The target is a DUF3805 domain-containing protein from Gammaproteobacteria, possibly just one domain of it, and the binder is a 122-residue nanobody.

Target sequence: MQMLETDWWTIELPPEWEAEQDDEVVVIEDEDGVSCIEISSLVREDGVVSDADLAGFSLDLREEGHTSRPVSVGAWRGELFVHDDAEHHWREWFLRQGGHFVYIAYHCLLEHKHMDDAAVDEILATLEPRNAA

Starting nanobody: QVQLVESGGGSVQPGGSLRLSCVVSGYISRIKTYGWFRQVPGKGLEWVSGILKLLGTTYYADSVKGRFTISQDNAKNTVYLQMNSLKPEDTAMYYCAASIGLRNRVESFGYWGKGTQVTVSS

The predicted pose of the binder on its target:
């Protein structure tokens, strides 16, 4: 496992997964390039991220008719949307912890659906906010 | 499934301004990033600016920082590029693009408009 640090959070990656960071956006792919995890985030300085905030962030998905289930991922709580389109399988997390918000999108081709679920879940379970801001 | 239509191009003198618009339609809930790219005749495609749909975070190529501003109006499904202090080297065909991912790389953008010409000359 190697640790990736951003200003706002940390995550641990197995050797076969690589990350690319551009400012607040991190893209994580397995070495075969068939699974992709993308993470973006923000931090509120003047309050906490609420469930209403999460609902606002996920509005487009809900208006398209997608439904979510409540989830906990390590220290984070929020909502998970799971859906397919014509080419890809998607798992999209809208998560909060204190003043931190993270959006995580996982996708793979439909033919690879569920192959990496356990690895993805293990990776995301190591996601920790920094400095509890 | 996603269609993008640019407008607002034209001719302007150096130091002038133009505002490009891009109307986006189709299955937009999968779109994570919008971008503007440009192509100068005889050169490859150059990334200009990007915006994350969800968080609104903006990114710019060094060549346009401080002069160009990307923005979005999600109620109108429209992306804008405000171009100020235009220079002759900004002359190019400008393309609006959309991606299902968060990267600002040309290969990550799967949906493209037809482009709008911007010409900066005396």
């Amino acid at each position: 496992m190697q640790m990736l640090e951003t200003d706002w959070w940390t995550i641990e990656l197995p050797p076969e997964w690589e990350a690319e960071q551009d400012d607040e956006v991190v893209v994580i792919e397995d070495e075969d390039g068939v699974s992709c995890i993308e993470i973006s985030s923000l931090v509120r300085e003047d309050g906490v991220v609420s469930d209403a905030d999460l609902a606002g962030f996920s509005l487009d998905l809900r208006e398209e008719g997608h439904t979510s289930r409540p989830v906990s991922v390590g220290a984070w709580r929020g909502e998970l949307f799971v859906h397919d389109d014509a080419e890809h399988h998607w798992r999209e997390w809208f998560l909060r912890q204190g003043g931190h918000f993270v959006y995580i999108a996982y996708h793979c081709l439909l033919e690879h659906k569920h192959m990496d679920d356990a690895a993805v879940d293990e990776i995301l379970a190591t996601l920790e906010p920094r400095n509890a801001a | 499934q996603v269609q993008l239509v640019e407008s607002g191009g034209g001719s302007v003198q150096p130091g002038g301004s133009l505002r490009l618009s891009c109307v986006v339609s189709g299955y937009i809930s999968r779109i994570k990033t919008y971008g503007w790219f440009r192509q100068v005749p005889g050169k490859g495609l150059e990334w200009v600016s990007g915006i994350l749909k969800l968080l609104g975070t903006t990114y710019y190529a060094d060549s346009v920082k401080g002069r160009f501003t990307i923005s979005q109006d999600n109620a109108k499904n429209t992306v804008y590029l405000q171009m100020n202090s235009l220079k002759p080297e900004d002359t190019a065909m400008y393309y609006c693009a959309a991606s299902i991912g968060l990267r600002n790389r040309v290969e990550s953008f799967g949906y493209w408009g037809k482009g709008t010409q911007v010409t900066v000359s005396s």

The site spans a face of target strands carrying W90, F94, F101 and Y103, a helical stretch from F57 to E64, and the loop from D85 to E87. It is rich in acidic side chains. Numbering is sequential along each chain, not by an antibody scheme. Nothing here has been assayed: all structures and effects on binding are model predictions.

## Variant 1: positions 30 and 100

With R to N at position 30 in CDR1 and I to L at position 100 in CDR3, the design ranks about the same. In the starting nanobody, R30 forms a salt bridge with target D85 and I100 rests against target W90. The variant cannot be placed reliably, so its contacts are unknown. Neither substitution is kept.

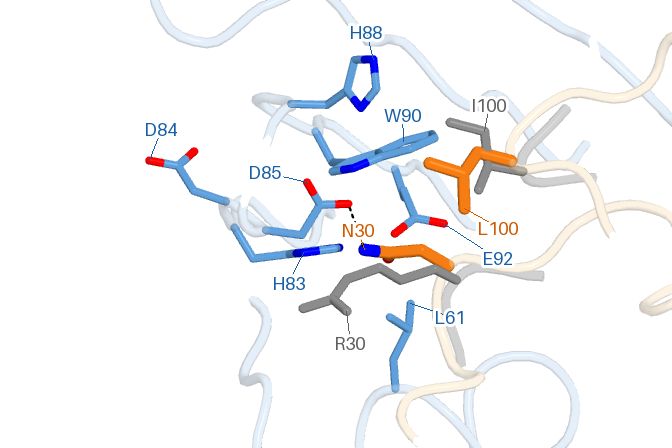
R to N at 30 and I to L at 100 near target D85 and W90, with old side chains gray, new ones orange and target residues blue. In every panel, a dashed line is a polar contact in that particular model; only those that persist from model to model count as bonds in the text.

## Variant 2: position 30

R to S at position 30 ranks higher and becomes the running best. The salt bridge to target D85 gives way to a hydrogen bond with the same residue, while binder S29 loses contact with target D60. A short polar side chain may fit beside this loop more easily than a long, flexible arginine, even without the charge.

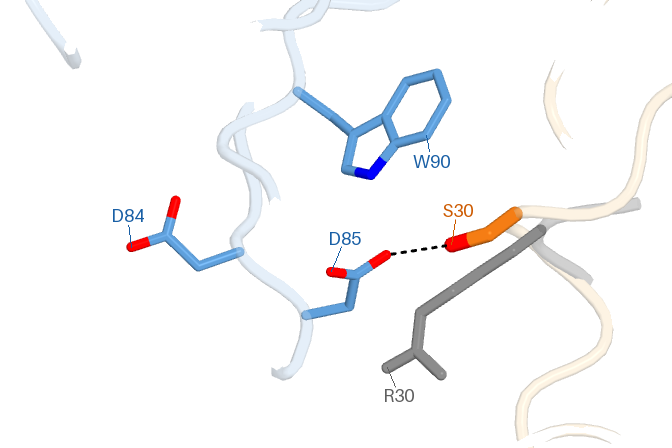
R to S at 30, with target D84, D85 and W90.

## Variant 3: positions 102 and 103

L to N at position 102 and R to S at position 103, both in CDR3, leave computed binding essentially level. Binder N102 keeps leucine's contact with target V25 and its backbone hydrogen bond to E38, and adds a side-chain bond to E38. Binder S103 gives up arginine's salt bridges to target E20 and E29 and its packing on V27. Gains and losses may cancel, and the pair is dropped.

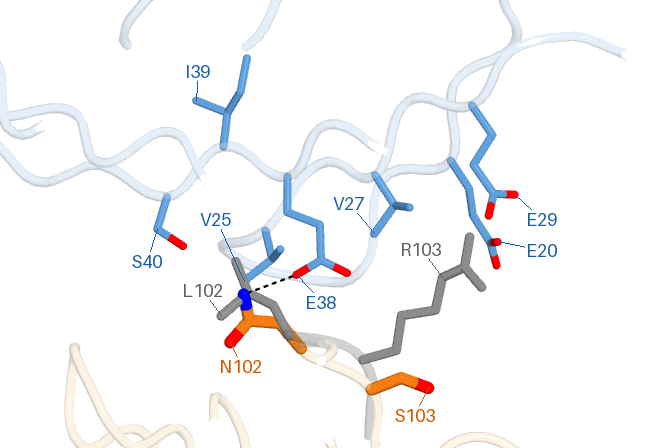
L to N at 102 and R to S at 103, with target E20, V25, V27, E29 and E38.

## Variant 4: position 34

Computed binding goes up with Y to V at position 34 in CDR1, making this the running best. Neither side chain has a lasting contact with the target, so direct interactions do not explain the gain. The smaller residue may let the loop settle differently: binder S29 regains target D60 and loses packing on E64, and binder K32 stops packing on target Y103.

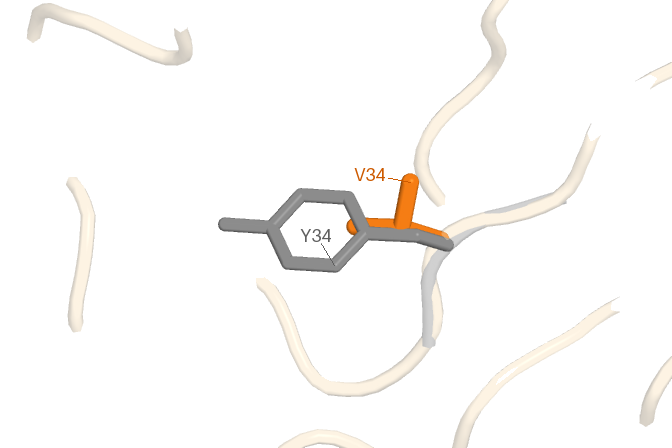
Y to V at 34, with no target residue near enough to draw.

## Variant 5: positions 27 and 111

Y to R at position 27 in CDR1, together with Y to H at position 111 in CDR3, ranks far lower and is discarded. Binder Y27 lies against target D85, whereas arginine only grazes D85 and E64, despite their opposite charge. Position 111 loses its faint contact with target E87. The hydrogen bond from binder S30 to D85 also disappears, as does the packing of binder K32 on target W90. CDR1 seems to be unsettled, though neither substitution can be blamed alone.

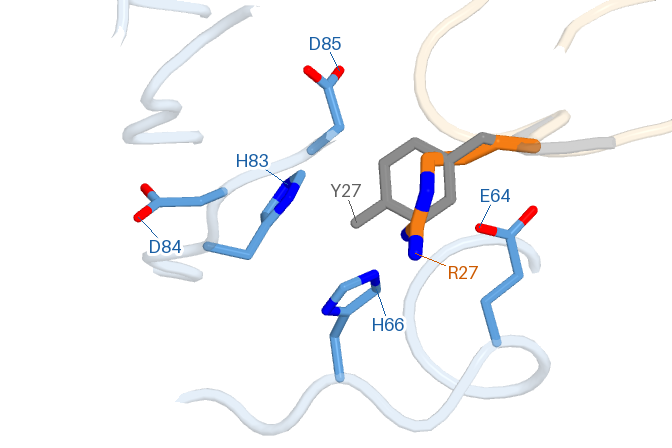
Y to R at 27, with target E64, H66 and D85.

## Variant 6: position 30

Computed binding goes down with S to A at position 30, so serine stays. Serine hydrogen-bonds to target D85 and sits against W90, while alanine merely brushes D85. Because the two differ only by a hydroxyl, the result suggests that small size is not enough and that the hydrogen bond matters.

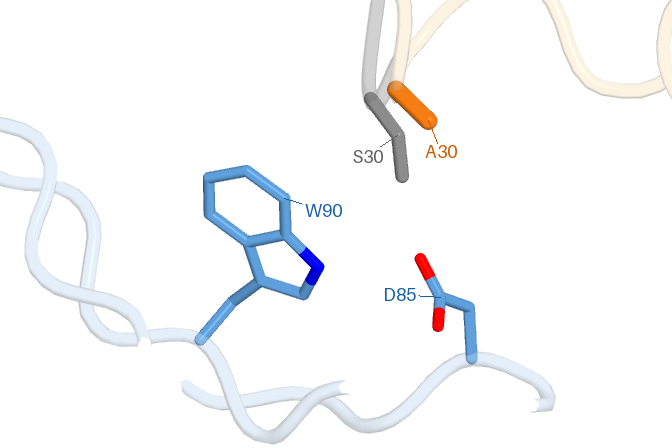
S to A at 30, with target D85 and W90.

## Variant 7: position 28

The variant with I to R at position 28 in CDR1 ranks lower and is set aside. Both residues bond to target E64 through the backbone, and arginine gains no salt bridge on the acidic helix. The unchanged contact leaves the decline unexplained, although isoleucine may better support the loop's shape.

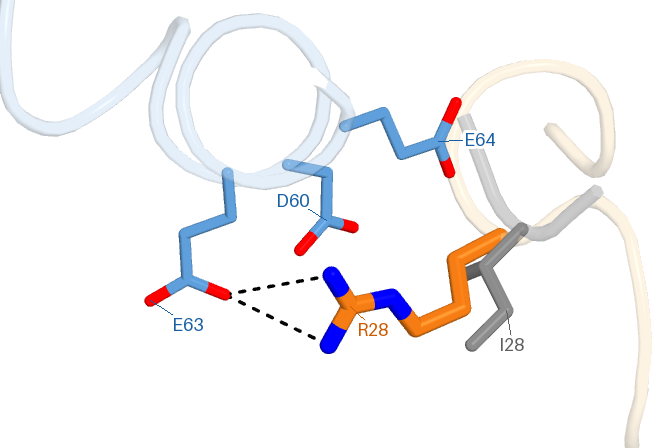
I to R at 28, with target D60, E63 and E64.

## Variant 8: position 30

S to R at position 30, which restores the starting residue, ranks lower, and serine is retained. The salt bridge to target D85 returns, but position 30 and binder K32 both lose target W90, and binder I100 loses target H88 and H107. Arginine appears to reach its partner at the expense of the packing around it, in agreement with variant 2.

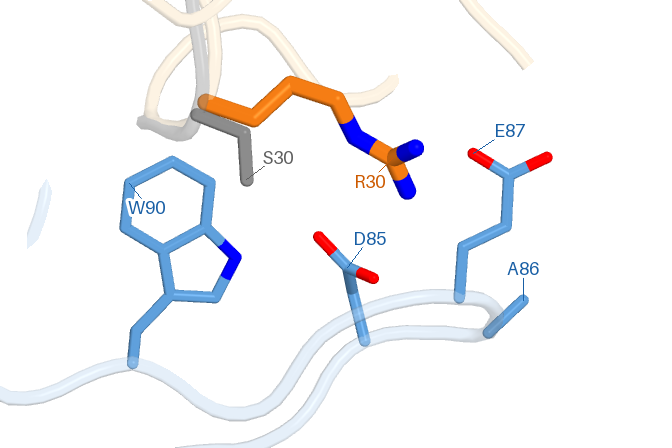
S to R at 30, with target D85, A86, E87 and W90.

## Variant 9: positions 55 and 110

The ranking holds about steady with L to F at position 55 in CDR2 and G to D at position 110 in CDR3. Phenylalanine touches the same target residues as leucine: S40, S41, L42, F57 and F101. Position 110 has no stable contact either way. Elsewhere, binder Y111 gains a hydrogen bond to target E87 and binder R103 loses its salt bridge to E29. A ring evidently fits at 55, but the pair is not carried forward.

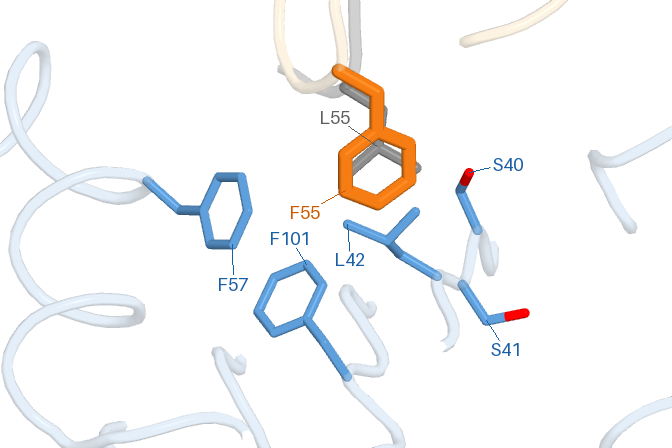
L to F at 55, with target S40, S41, L42, F57 and F101.

## Variant 10: position 55

L to R at position 55 sends computed binding sharply down and is not kept. Leucine occupies the largely hydrophobic patch around target L42, F57 and F101, and with arginine no dependable pose emerges. A likely reason is the cost of burying a charge where no acidic partner balances it.

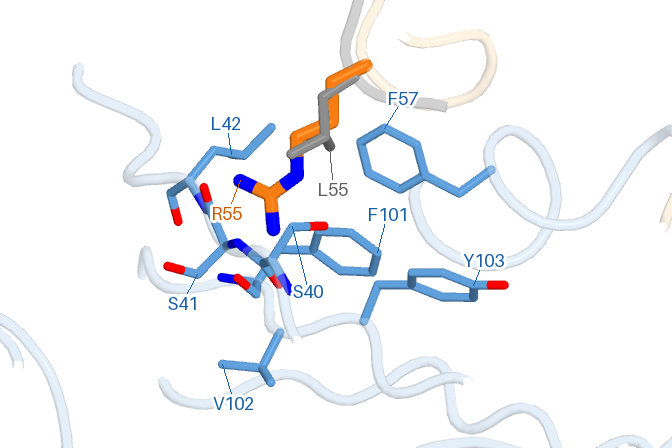
L to R at 55, laid onto the earlier design's pose, with target S40, L42, F57 and F101.

## Variant 11: position 29

With S to R at position 29 in CDR1, the design ranks far lower, so the running best stands. Serine nestles against target D60 and L61 and bonds to E64 through both backbone and side chain. Arginine instead makes a salt bridge to E64 and a hydrogen bond to target H66. Binder I28 loses its backbone bond to E64, and binder L54 and L55 lose target F101 and L42, respectively. The long side chain probably pushes CDR1 out of its close fit with the helix.

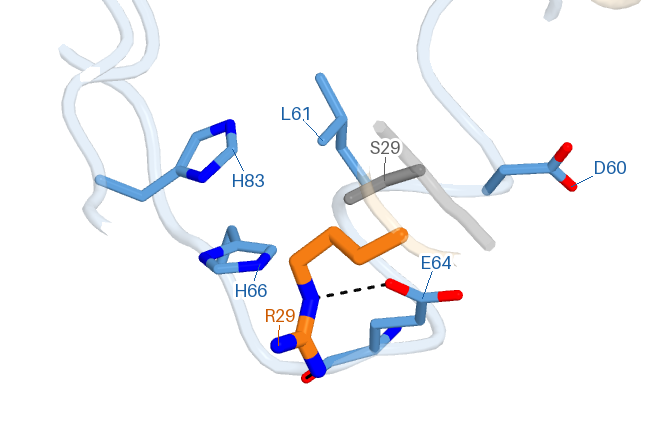
S to R at 29, with target D60, L61, E64 and H66.

## Variant 12: position 55

Y replaces L at position 55, computed binding goes up, and the variant becomes the running best. Tyrosine keeps leucine's packing on target S40, L42, F57 and F101, lets go of S41, and adds a hydrogen bond to S40. Nearby, binder L102 gains target Y103 and binder L54 loses F101. The ring suits the hydrophobic patch, and the hydroxyl plausibly satisfies its polar rim. The level result with phenylalanine fits this reading, although that variant carries a second substitution.

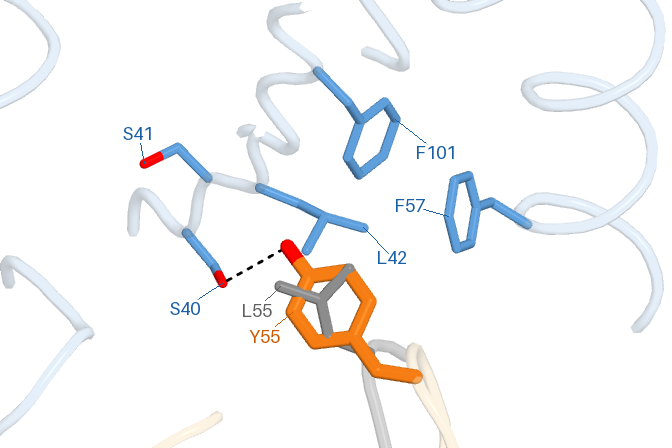
L to Y at 55, with target S40, L42, F57 and F101.

## Variant 13: position 100

I to N at position 100 ranks far lower, and isoleucine stays. In the running best it packs against the rings of target H88, W90 and H107, whereas the asparagine variant has no trustworthy placement. A polar amide is probably a poor replacement for a branched hydrocarbon against these rings.

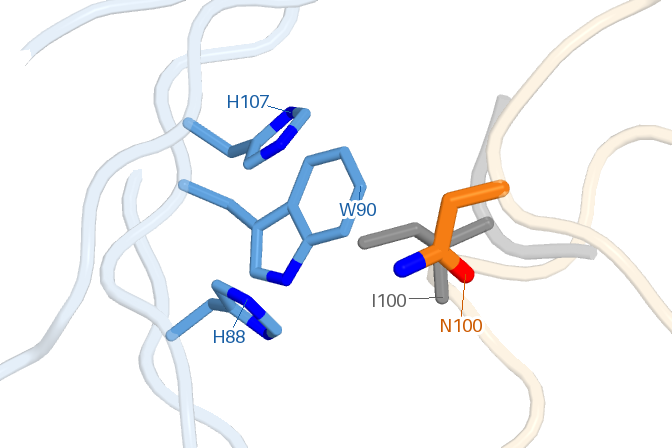
I to N at 100, laid onto the earlier design's pose, with target H88, W90 and H107.

## Variant 14: positions 31 and 54

Combining I to V at position 31 in CDR1 with L to I at position 54 in CDR2 ranks higher, and both enter the running best. Position 31 makes no sustained target contact before or after. Binder I54 keeps leucine's contacts with target F57 and Y103 and recovers F101. Its different branching may fit this aromatic cluster better, but an indirect effect of V31 cannot be separated out.

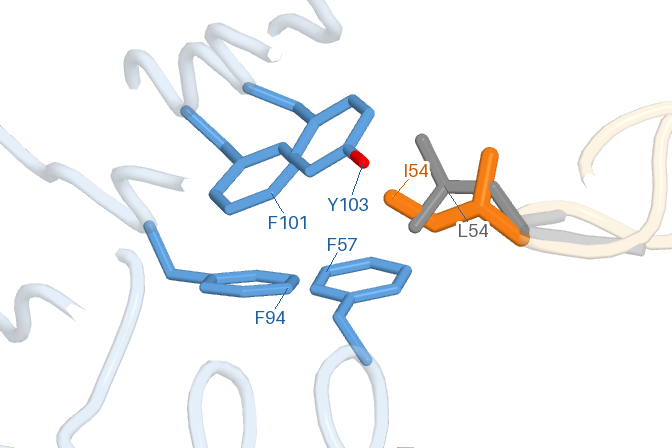
L to I at 54, with target F57, F94, F101 and Y103.

## Variant 15: positions 29 and 100

Computed binding falls steeply with S to R at position 29 and I to L at position 100, and neither is adopted. The substitutions replace the serine bonded to target E64 and the isoleucine lying on H88, W90 and H107, and the resulting pose is too uncertain to read. Given variant 11, arginine could account for the fall, so leucine's own effect remains unknown.

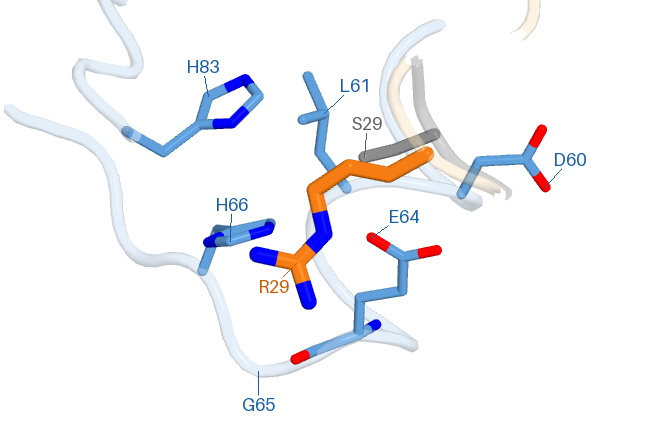
S to R at 29, laid onto the earlier design's pose, with target D60, L61, E64 and H66.

## Variant 16: position 29

S to R at position 29, this time alone, ranks far lower and leaves the running best in place. Serine's close fit to target D60, L61 and E64 is replaced by no reliably modelled arrangement. The leucine of variant 15 is therefore not needed for a large drop, and the substitutions kept since variant 11 do not make arginine tolerable here.

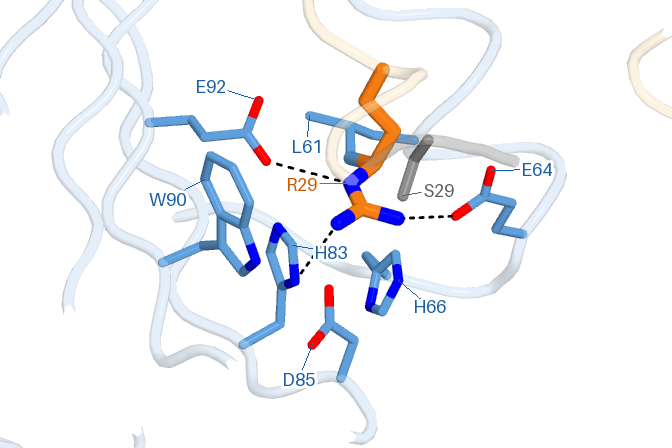
S to R at 29, with target L61, E64, H66 and H83.

## The resulting design

The overall best is variant 14, which ranks far higher than the start and has a confidently predicted interface. It carries R to S at position 30, I to V at 31, Y to V at 34, L to I at 54 and L to Y at 55.

Final nanobody: QVQLVESGGGSVQPGGSLRLSCVVSGYISSVKTVGWFRQVPGKGLEWVSGILKIYGTTYYADSVKGRFTISQDNAKNTVYLQMNSLKPEDTAMYYCAASIGLRNRVESFGYWGKGTQVTVSS

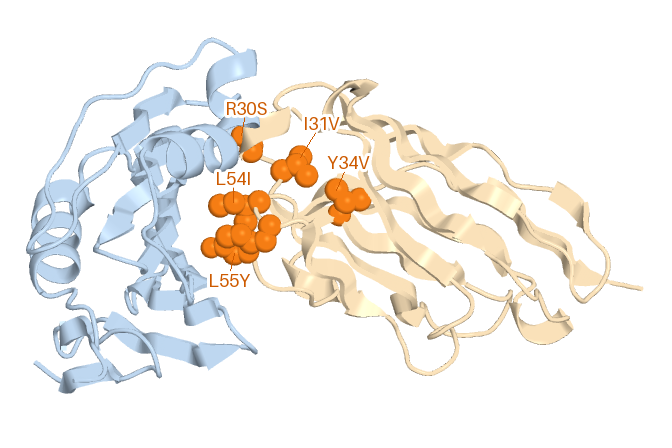
The whole final complex, with the target pale blue, the binder pale orange and side chains that differ from the start as orange spheres.

## What the target wants

In CDR1, the predictions favor small hydroxyl side chains: binder S29 against target E64, and S30 bonded to target D85. Binder Y27 lies on the same target loop, and K32 pairs with target E92 while touching W90 and Y103. Valine is preferred to tyrosine at 34, apparently for indirect reasons.

In CDR2, they favor hydrophobic side chains against target F57 and F101, with isoleucine at 54 (tested only alongside V31) and tyrosine at 55, which also bonds to target S40. In CDR3, isoleucine at 100 is favored against target H88, W90 and H107. Binder L102, R103 and R105 cover the strands around target E38, V25 and E20, although 102 and 103 tolerate a joint change and 105 is untested.

The predictions argue against a polar amide at 100, a charge at 55, and adding arginine to CDR1 simply because the target is acidic. At 29 and 30, arginine can form a salt bridge and still rank below a closely fitting serine.